# A nanobody against the sugar diacide regulator

The target was the sugar diacide regulator from the Pseudomonas syringae group, possibly a single domain of it.

Target sequence: MGRLHNHVQLLDTLCKWFEYSGESQACAEALGIHRNSLRYRLEKIGELTGCDPYKTDDLLRLYLGAQMITRHD

Starting nanobody, numbered sequentially along the chain: DVQLVESGGGLVQPGGSLRLSCAASGDTALVISEGWYRQAPGKQRELVATITYRGSIKYADSVKGRFTISRDNAKNTVYLQMNSLRPEDTAVYYCNAVGLARGAFYQQYWGQGTLVTVSS

Modelled complex:
């Protein structure tokens, strides 16, 4: 299954998930998607990284990883 | 694993143009940055251009104003448009990606390289 074009979408989802403190309804509304779609994307992030974005320490790890590139720009 | 395949290299005269392409495939990493590096014979590999997933771009000083990096997310392809080519641009050009692999560790991925020769 080709998911290569999804990494930008998944990274945007990851950042919103962190910014909304992992609150499913608010995050889904901010992204303009249903909560089921949000859950699917978070599961895909987990599959790709081996981290659980529902766990606070894993979510922090993922967020900092994505942010290091943008913070140094 | 992420696999990167470059294309578009060749022989061109000074002042000419080439467009390099880097097609990405695979699904084992969350790619956060992509870029181009080059290596001339006897020299260290050097950064040419990078683009982040948010679209932030950096160029080496030696190519600013002449080269343009861009990305087509639908095709998972990154391009390097090279204009006003000079003999000193002769090198093997490598596509690079940085991803969050398992455990959220950074992983770099490299293509095989494509040769660009700028010569009269």
């Amino acid at each position: 299954m080709g998911r290569l074009h999804n990494h930008v979408q998944l990274l945007d989802t990851l950042c919103k998930w962190f910014e909304y403190s992992g609150e499913s309804q608010a995050c889904a509304e901010a992204l303009g998607i249903h909560r089921n779609s949000l859950r699917y994307r978070l599961e895909k992030i987990g599959e790709l990284t081996g981290c659980d974005p529902y766990k606070t320490d894993d979510l922090l790890r993922l967020y900092l990883g994505a942010q290091m590139i943008t913070r140094h720009d | 694993d992420v696999q990167l395949v470059e294309s578009g290299g060749g022989l061109v005269q000074p002042g000419g143009s080439l467009r390099l392409s880097c097609a990405a495939s695979g699904d084992t990493a969350l790619v956060i940055s992509e870029g181009w590096y080059r290596q001339a014979p006897g020299k260290q590999r050097e950064l040419v251009a990078t683009i982040t997933y948010r679209g932030s771009i950096k160029y080496a000083d030696s190519v600013k104003g002449r080269f343009t990096i861009s990305r087509d997310n639908a095709k998972n392809t990154v391009y390097l448009q090279m204009n006003s080519l000079r003999p000193e641009d002769t090198a093997v050009y490598y596509c690079n990606a940085v991803g969050l692999a398992r455990g959220a560790f950074y992983q770099q991925y490299w293509g095989q390289g494509t040769l660009v020769t700028v010569s009269s």

All structures and binding outcomes here were computed predictions, not measurements.

## The three binding loops

Trial 1, T28L + V31I + R54S, was predicted to bind more weakly than the starting design. The original side chains only grazed the target: T28 at L48, V31 at H7 and L11, and R54 at C15 and T70. The variant could not be placed reliably, and such light contacts did not explain why.

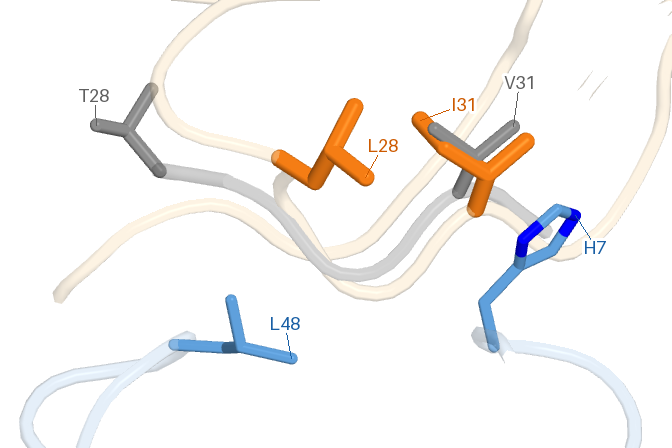
V31I and T28L near target H7 and L48, with old side chains gray, new ones orange and target residues blue. Only one of the repeated predictions is pictured each time, with dashes for its possible hydrogen bonds; a bond that most other predictions lack is treated as absent in the text.

Trial 2, D27G + R102I + G103Y, ranked about level with the parent sequence, which stayed. In CDR3, R102 had hydrogen-bonded to the backbone of target E47, and G103 to that of target T49. Both bonds vanished as the nanobody shifted. I102 settled against target G50 and C51, while binder V98 and L100 picked up target I69 and A66, so new packing may have offset the losses.

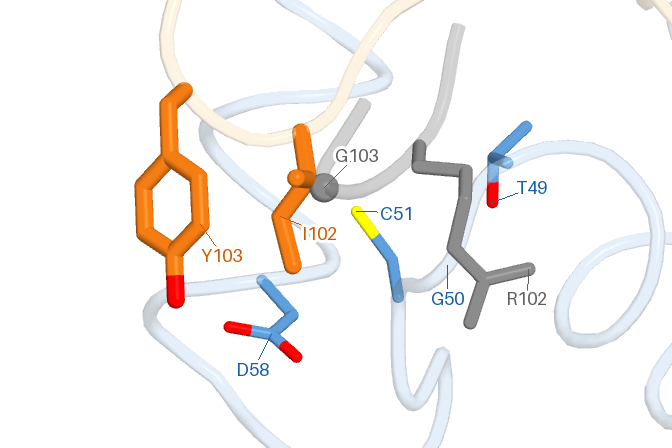
R102I and G103Y with target T49, G50 and C51, the old binder overlaid on the new pose.

For L30V + T52H, in trial 3, the predicted effect was negative. L30 in CDR1 had rested against target L10 and T49, and T52 in CDR2 against target D73. No dependable pose emerged. Valine may have been too short, or histidine too bulky.

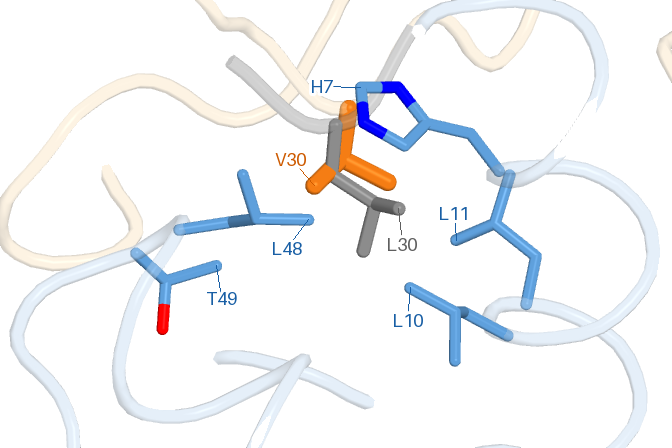
L30V beside target L10, L11, L48 and T49.

Trial 4, Y53F + R54T, ranked better and became the parent sequence. Y53 had lain against target V8, L11 and T70; F53 kept L11 and met C15 and A66 instead. Dropping the hydroxyl plausibly suited this nonpolar patch, though the partner swap could have contributed, even with T54 making no lasting contact.

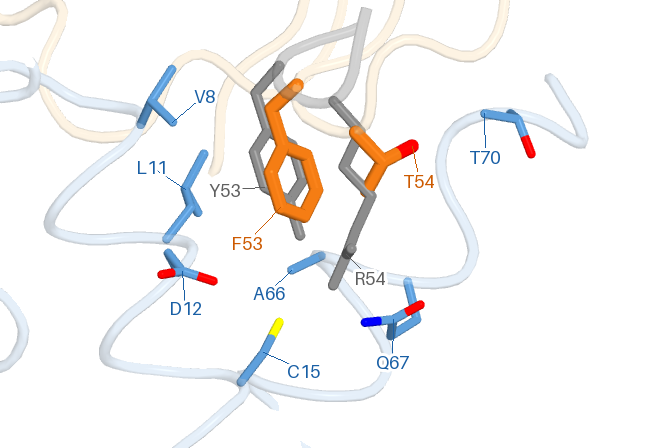
Y53F and R54T near target V8, L11, C15, A66 and T70.

Trial 5, V31P + G103R, was less likely to bind, by the model. V31 had brushed target H7 and L11, and G103 had shared a backbone hydrogen bond with target T49. The variant's placement was uncertain. Adding a proline and removing a glycine both restrict the backbone, and either might have distorted a loop.

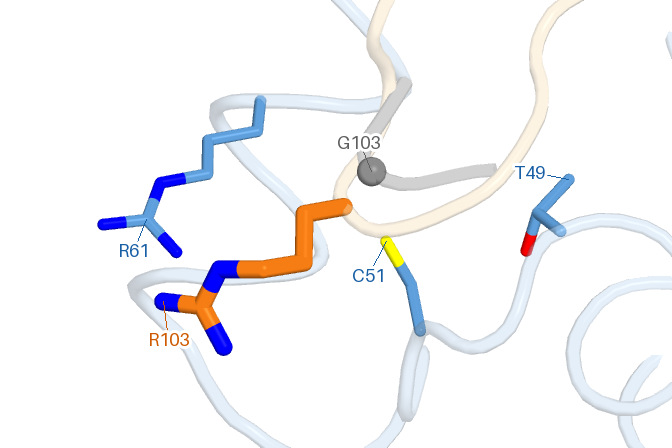
G103R beside target T49, C51 and R61.

## CDR1 and the target's nonpolar face

Trial 6, A29Q + A104G + Y106Q, was predicted to bind more tightly and was carried forward. Where A29 had touched target H7, Q29 nestled against target L10 and formed a backbone hydrogen bond with it. In CDR3, G104 loosened alanine's hold on target R61 and L62, while Q106 gave up tyrosine's packing but still bonded to the backbone of target G65. The new CDR1 anchor was a plausible, though not isolated, source of the gain.

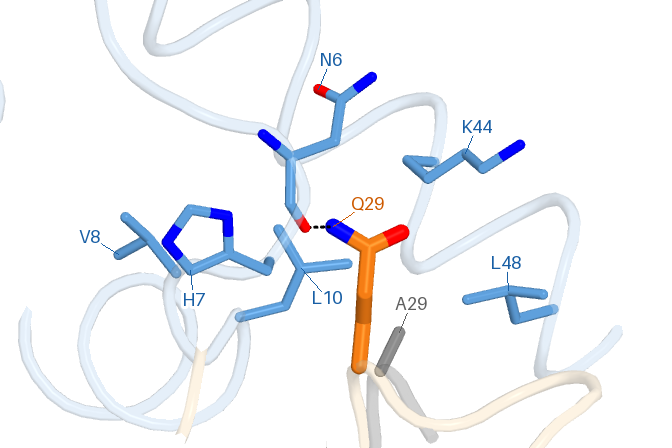
A29Q near target H7, L10, K44 and L48.

Trial 7, L30I + I32L + F53W + L100R, ranked far worse. All four original residues had pressed against target L11, and the variant found no convincing position. Reshaping three side chains around one leucine while adding a charge probably asked too much of this cluster.

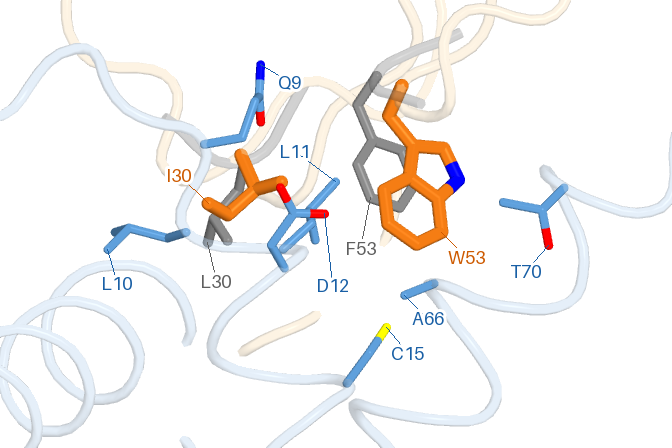
F53W and L30I with target L10, L11 and T70, the variant overlaid on the earlier pose.

The predicted effect of trial 8, D27L + K58Q + G103V + Q106F, was strongly negative. D27 had leaned on target L48, and K58 on target H72 and D73. G103 and Q106 had bonded to the target backbone at T49 and G65. The complex could not be modelled with confidence. Phenylalanine's side chain cannot donate a hydrogen bond, which may have been one cost.

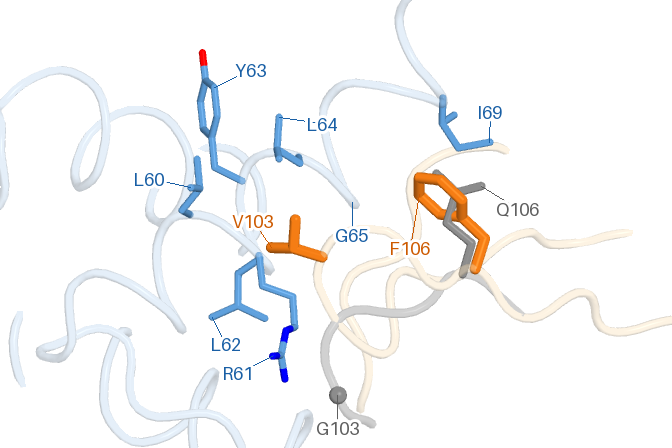
G103V and Q106F near target R61, L62 and G65, the variant overlaid on the earlier pose.

Trial 9, Q29Y + T54R + A101G + G104A, ranked better and became the parent sequence. Y29 lacked glutamine's backbone bond but spread across target L10, K44 and L48; a flat ring suits leucines and the hydrocarbon stem of a lysine. The restored A104 regained target R61 and L62. R54 only skirted target D12, C15 and E19, and G101, like alanine, just grazed target T49. Broader packing seemed the likeliest explanation.

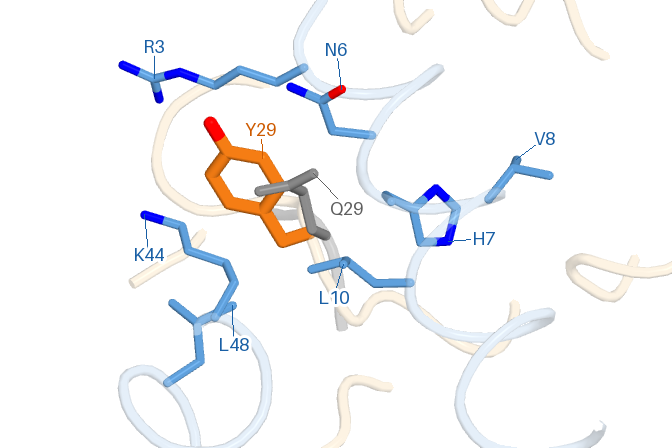
Q29Y among target L10, K44 and L48.

Trial 10, Y29L + L100A, was predicted to bind much more weakly. It removed the ring covering target L10, K44 and L48 and shortened the leucine lying against target G65. No trustworthy pose remained, perhaps because two separate patches lost nonpolar surface at once.

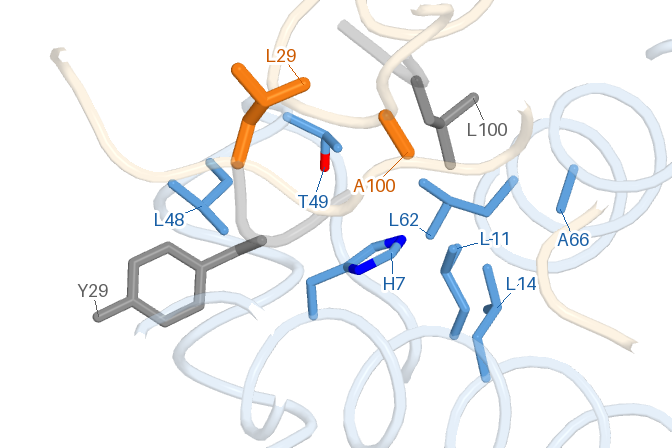
Y29L and L100A near target L11, L48 and A66, the variant overlaid on the earlier pose.

## CDR2, CDR3 and their neighbors

Trial 11, R54Y + K58E + G101H + A104V, was far less likely to bind, by the model, and yielded no clear docking position. Of the replaced residues, only A104 had made firm contact, with target R61 and L62. Branched valine may have crowded that spot, but the charge changes and the bulkier H101 were also suspects.

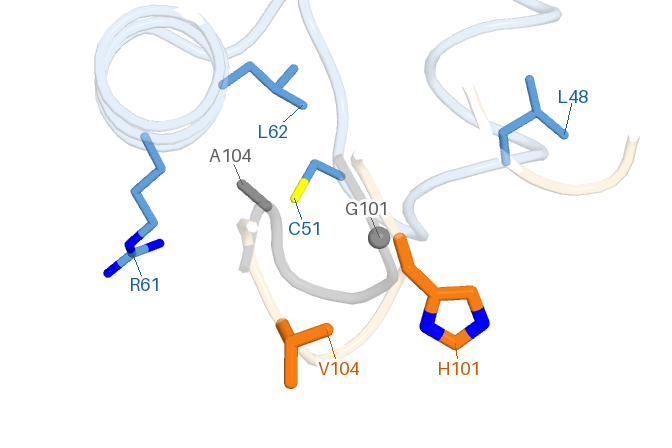
A104V and G101H near target L48, C51, R61 and L62, the variant overlaid on the earlier pose.

With D27R + T52V + F53P + R102L, trial 12 ranked far worse. P53 touched target V8 in place of phenylalanine's L11 and C15. L102 still met target T49 but could not reproduce arginine's bond to the backbone of target E47, and R27 and V52 held no consistent contact. The unchanged Y29 also lost all three packing partners, suggesting that the disturbance spread across the interface.

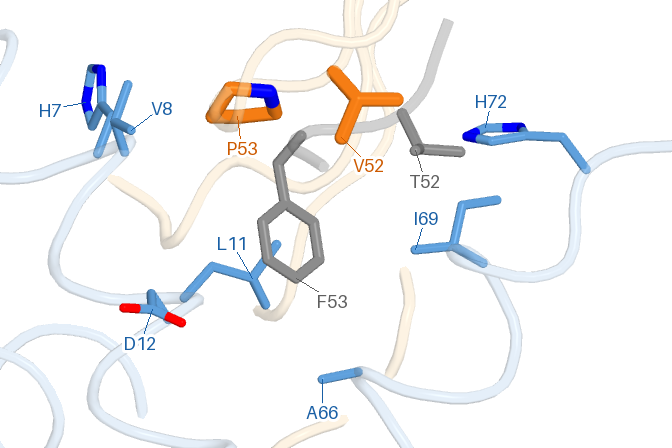
F53P and T52V near target V8, L11 and I69.

## The aromatic ring in CDR1

The predicted effect of Y29S + I32L, in trial 13, was negative. Serine only skimmed the region tyrosine had covered, and binder Q106 lost its bonds to the target backbone. L32 kept isoleucine's contacts with target A66 and I69 and added L11 and T70, but that extra packing apparently did not compensate.

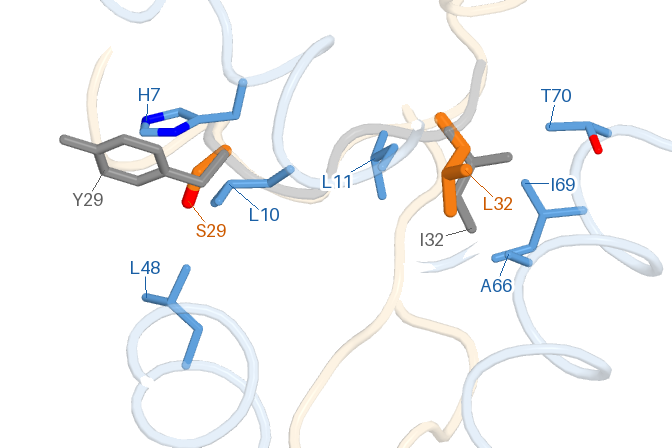
Y29S and I32L with target L10, L11, L48, A66 and I69.

Trial 14, Y29G + L100F, was predicted to bind far more weakly, with no credible pose. Glycine left no side chain to cover target L10, K44 and L48. Phenylalanine might also have been too large where L100 had sat against the target helix at G65.

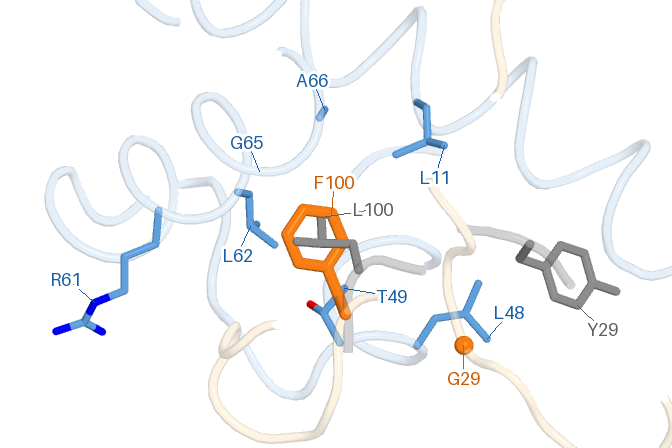
L100F and Y29G near target L11, L48 and G65, the variant overlaid on the earlier pose.

Trial 15, Y29E + I32V + F53L + A104N, ranked much worse and could not be positioned reliably. It shrank the binder side chains facing target A66 and I69, and L11 and C15. It also put a charge where Y29 had met two leucines, and an amide where A104 had met target R61 and L62. Any of these could have spoiled the largely nonpolar fit.

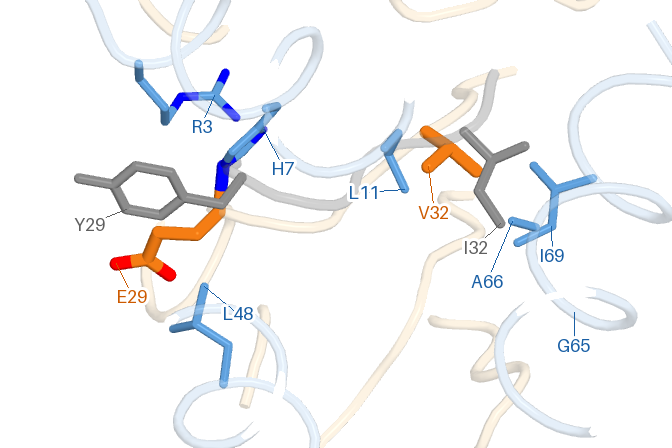
Y29E and I32V near target L11, L48, A66 and I69.

## Shaping the CDR1 and CDR3 loops

Trial 16, V31Y + G103W, was less likely to bind, by the model. Y31 still touched target H7 but lacked the backbone hydrogen bond seen with valine. W103 preserved the bond to target T49, so that bond did not require glycine. Binder Y29, however, came away from target L10, K44 and L48, which may have accounted for the decline.

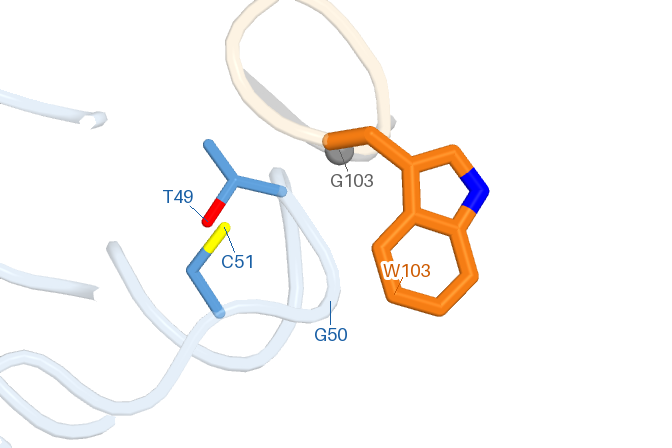
G103W beside target T49, G50 and C51.

For trial 17, V31A + I32P + G101P + Q108A, the predicted effect was strongly negative. V31 had engaged target H7, I32 had covered target A66 and I69, and Q108 had hydrogen-bonded to target H72. The variant had no well-defined pose, possibly because the prolines bent both loops while the alanines trimmed contacts.

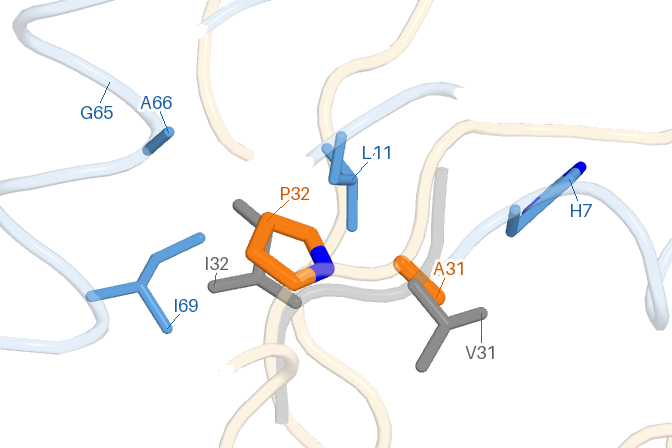
I32P and V31A near target H7, A66 and I69.

Trial 18, I32P + K58V + L100S + G101A, ranked far worse, again without a reliable placement. K58 and G101 had made little or no contact. Suspicion therefore fell on the loss of I32 and L100, two hydrophobic side chains against the target helix bearing G65, A66 and I69.

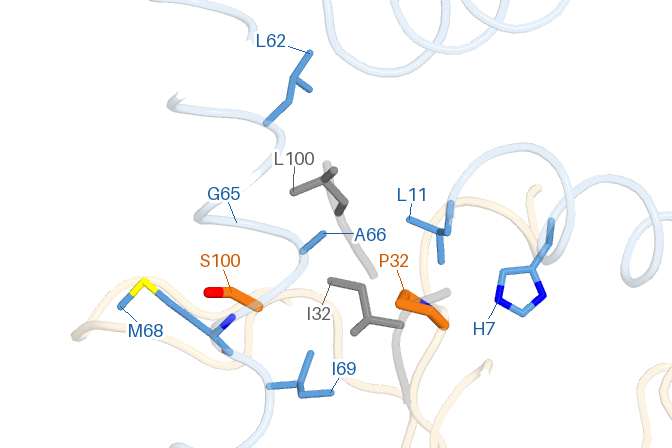
L100S and I32P near target G65, A66 and I69, the variant overlaid on the earlier pose.

Trial 19, V31I + G99V, was predicted to bind far more tightly and became the parent sequence. I31 traded valine's hold on target H7 for glancing contacts with Q9 and L11, and V99, like glycine, had no persistent target contact. The gains came elsewhere as the pose shifted: binder D27 settled on target L48, T28 bonded to the backbone of target N6, and Y29 to that of target L10. The swaps may have worked indirectly, through loop shape. V31I had also appeared in the poorer variant of trial 1, so its effect alone remained unknown.

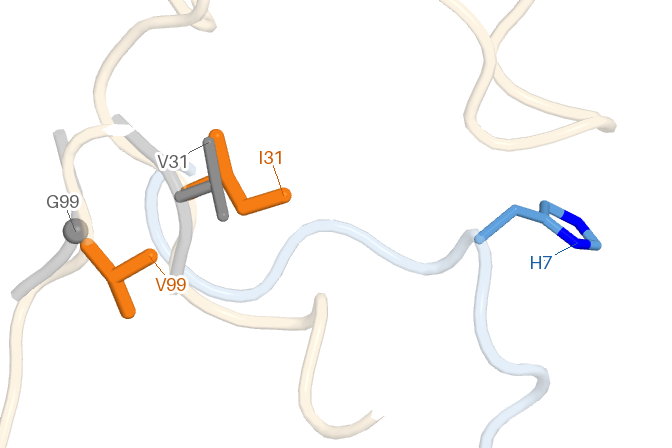
V31I and G99V, with target H7.

## What the target wants from a binder

The best design came from trial 19. It had a confidently modelled interface and ranked far better than the start, carrying A29Y + V31I + Y53F + G99V + A101G + Y106Q.

Final sequence: DVQLVESGGGLVQPGGSLRLSCAASGDTYLIISEGWYRQAPGKQRELVATITFRGSIKYADSVKGRFTISRDNAKNTVYLQMNSLRPEDTAVYYCNAVVLGRGAFQQQYWGQGTLVTVSS

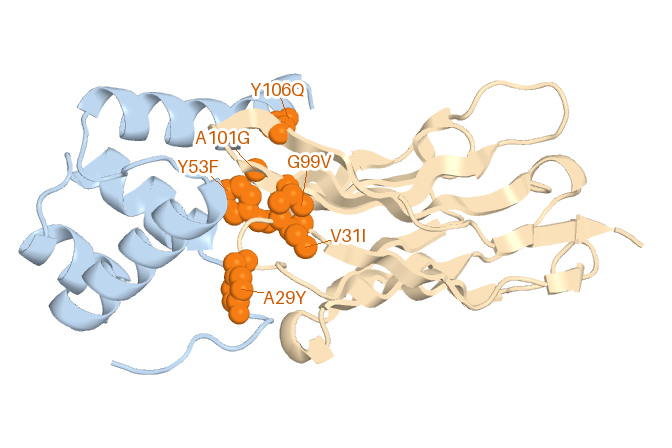
The final complex, with the target pale blue, the binder pale orange and side chains that differ from the start as orange spheres.

The predictions favored a hydrophobic center around target L10, L11 and L48, covered by binder L30, I32, F53 and L100. They also favored an aromatic ring at binder position 29: Y29 reached target L4, N6, L10, K44 and L48, and every variant replacing it ranked lower, though always with other swaps present.

Around that center, the model preferred hydrogen bonds to the target's backbone. Binder T28 and framework N76 bonded to target N6, Y29 to L4 and L10, R102 to E47, G103 to T49, and Q106 to G65. That argued for hydrogen-bonding side chains at binder positions 28, 102 and 106, with a small residue at 104 against target R61 and L62. I31 and V99 were best kept as a pair.

The predictions disfavored variants with prolines in the binding loops, charges in the hydrophobic center, or much smaller or bulkier replacements for L100. Because every trial combined swaps, these preferences were inferences from patterns, and whether any of the designs really binds remained unknown.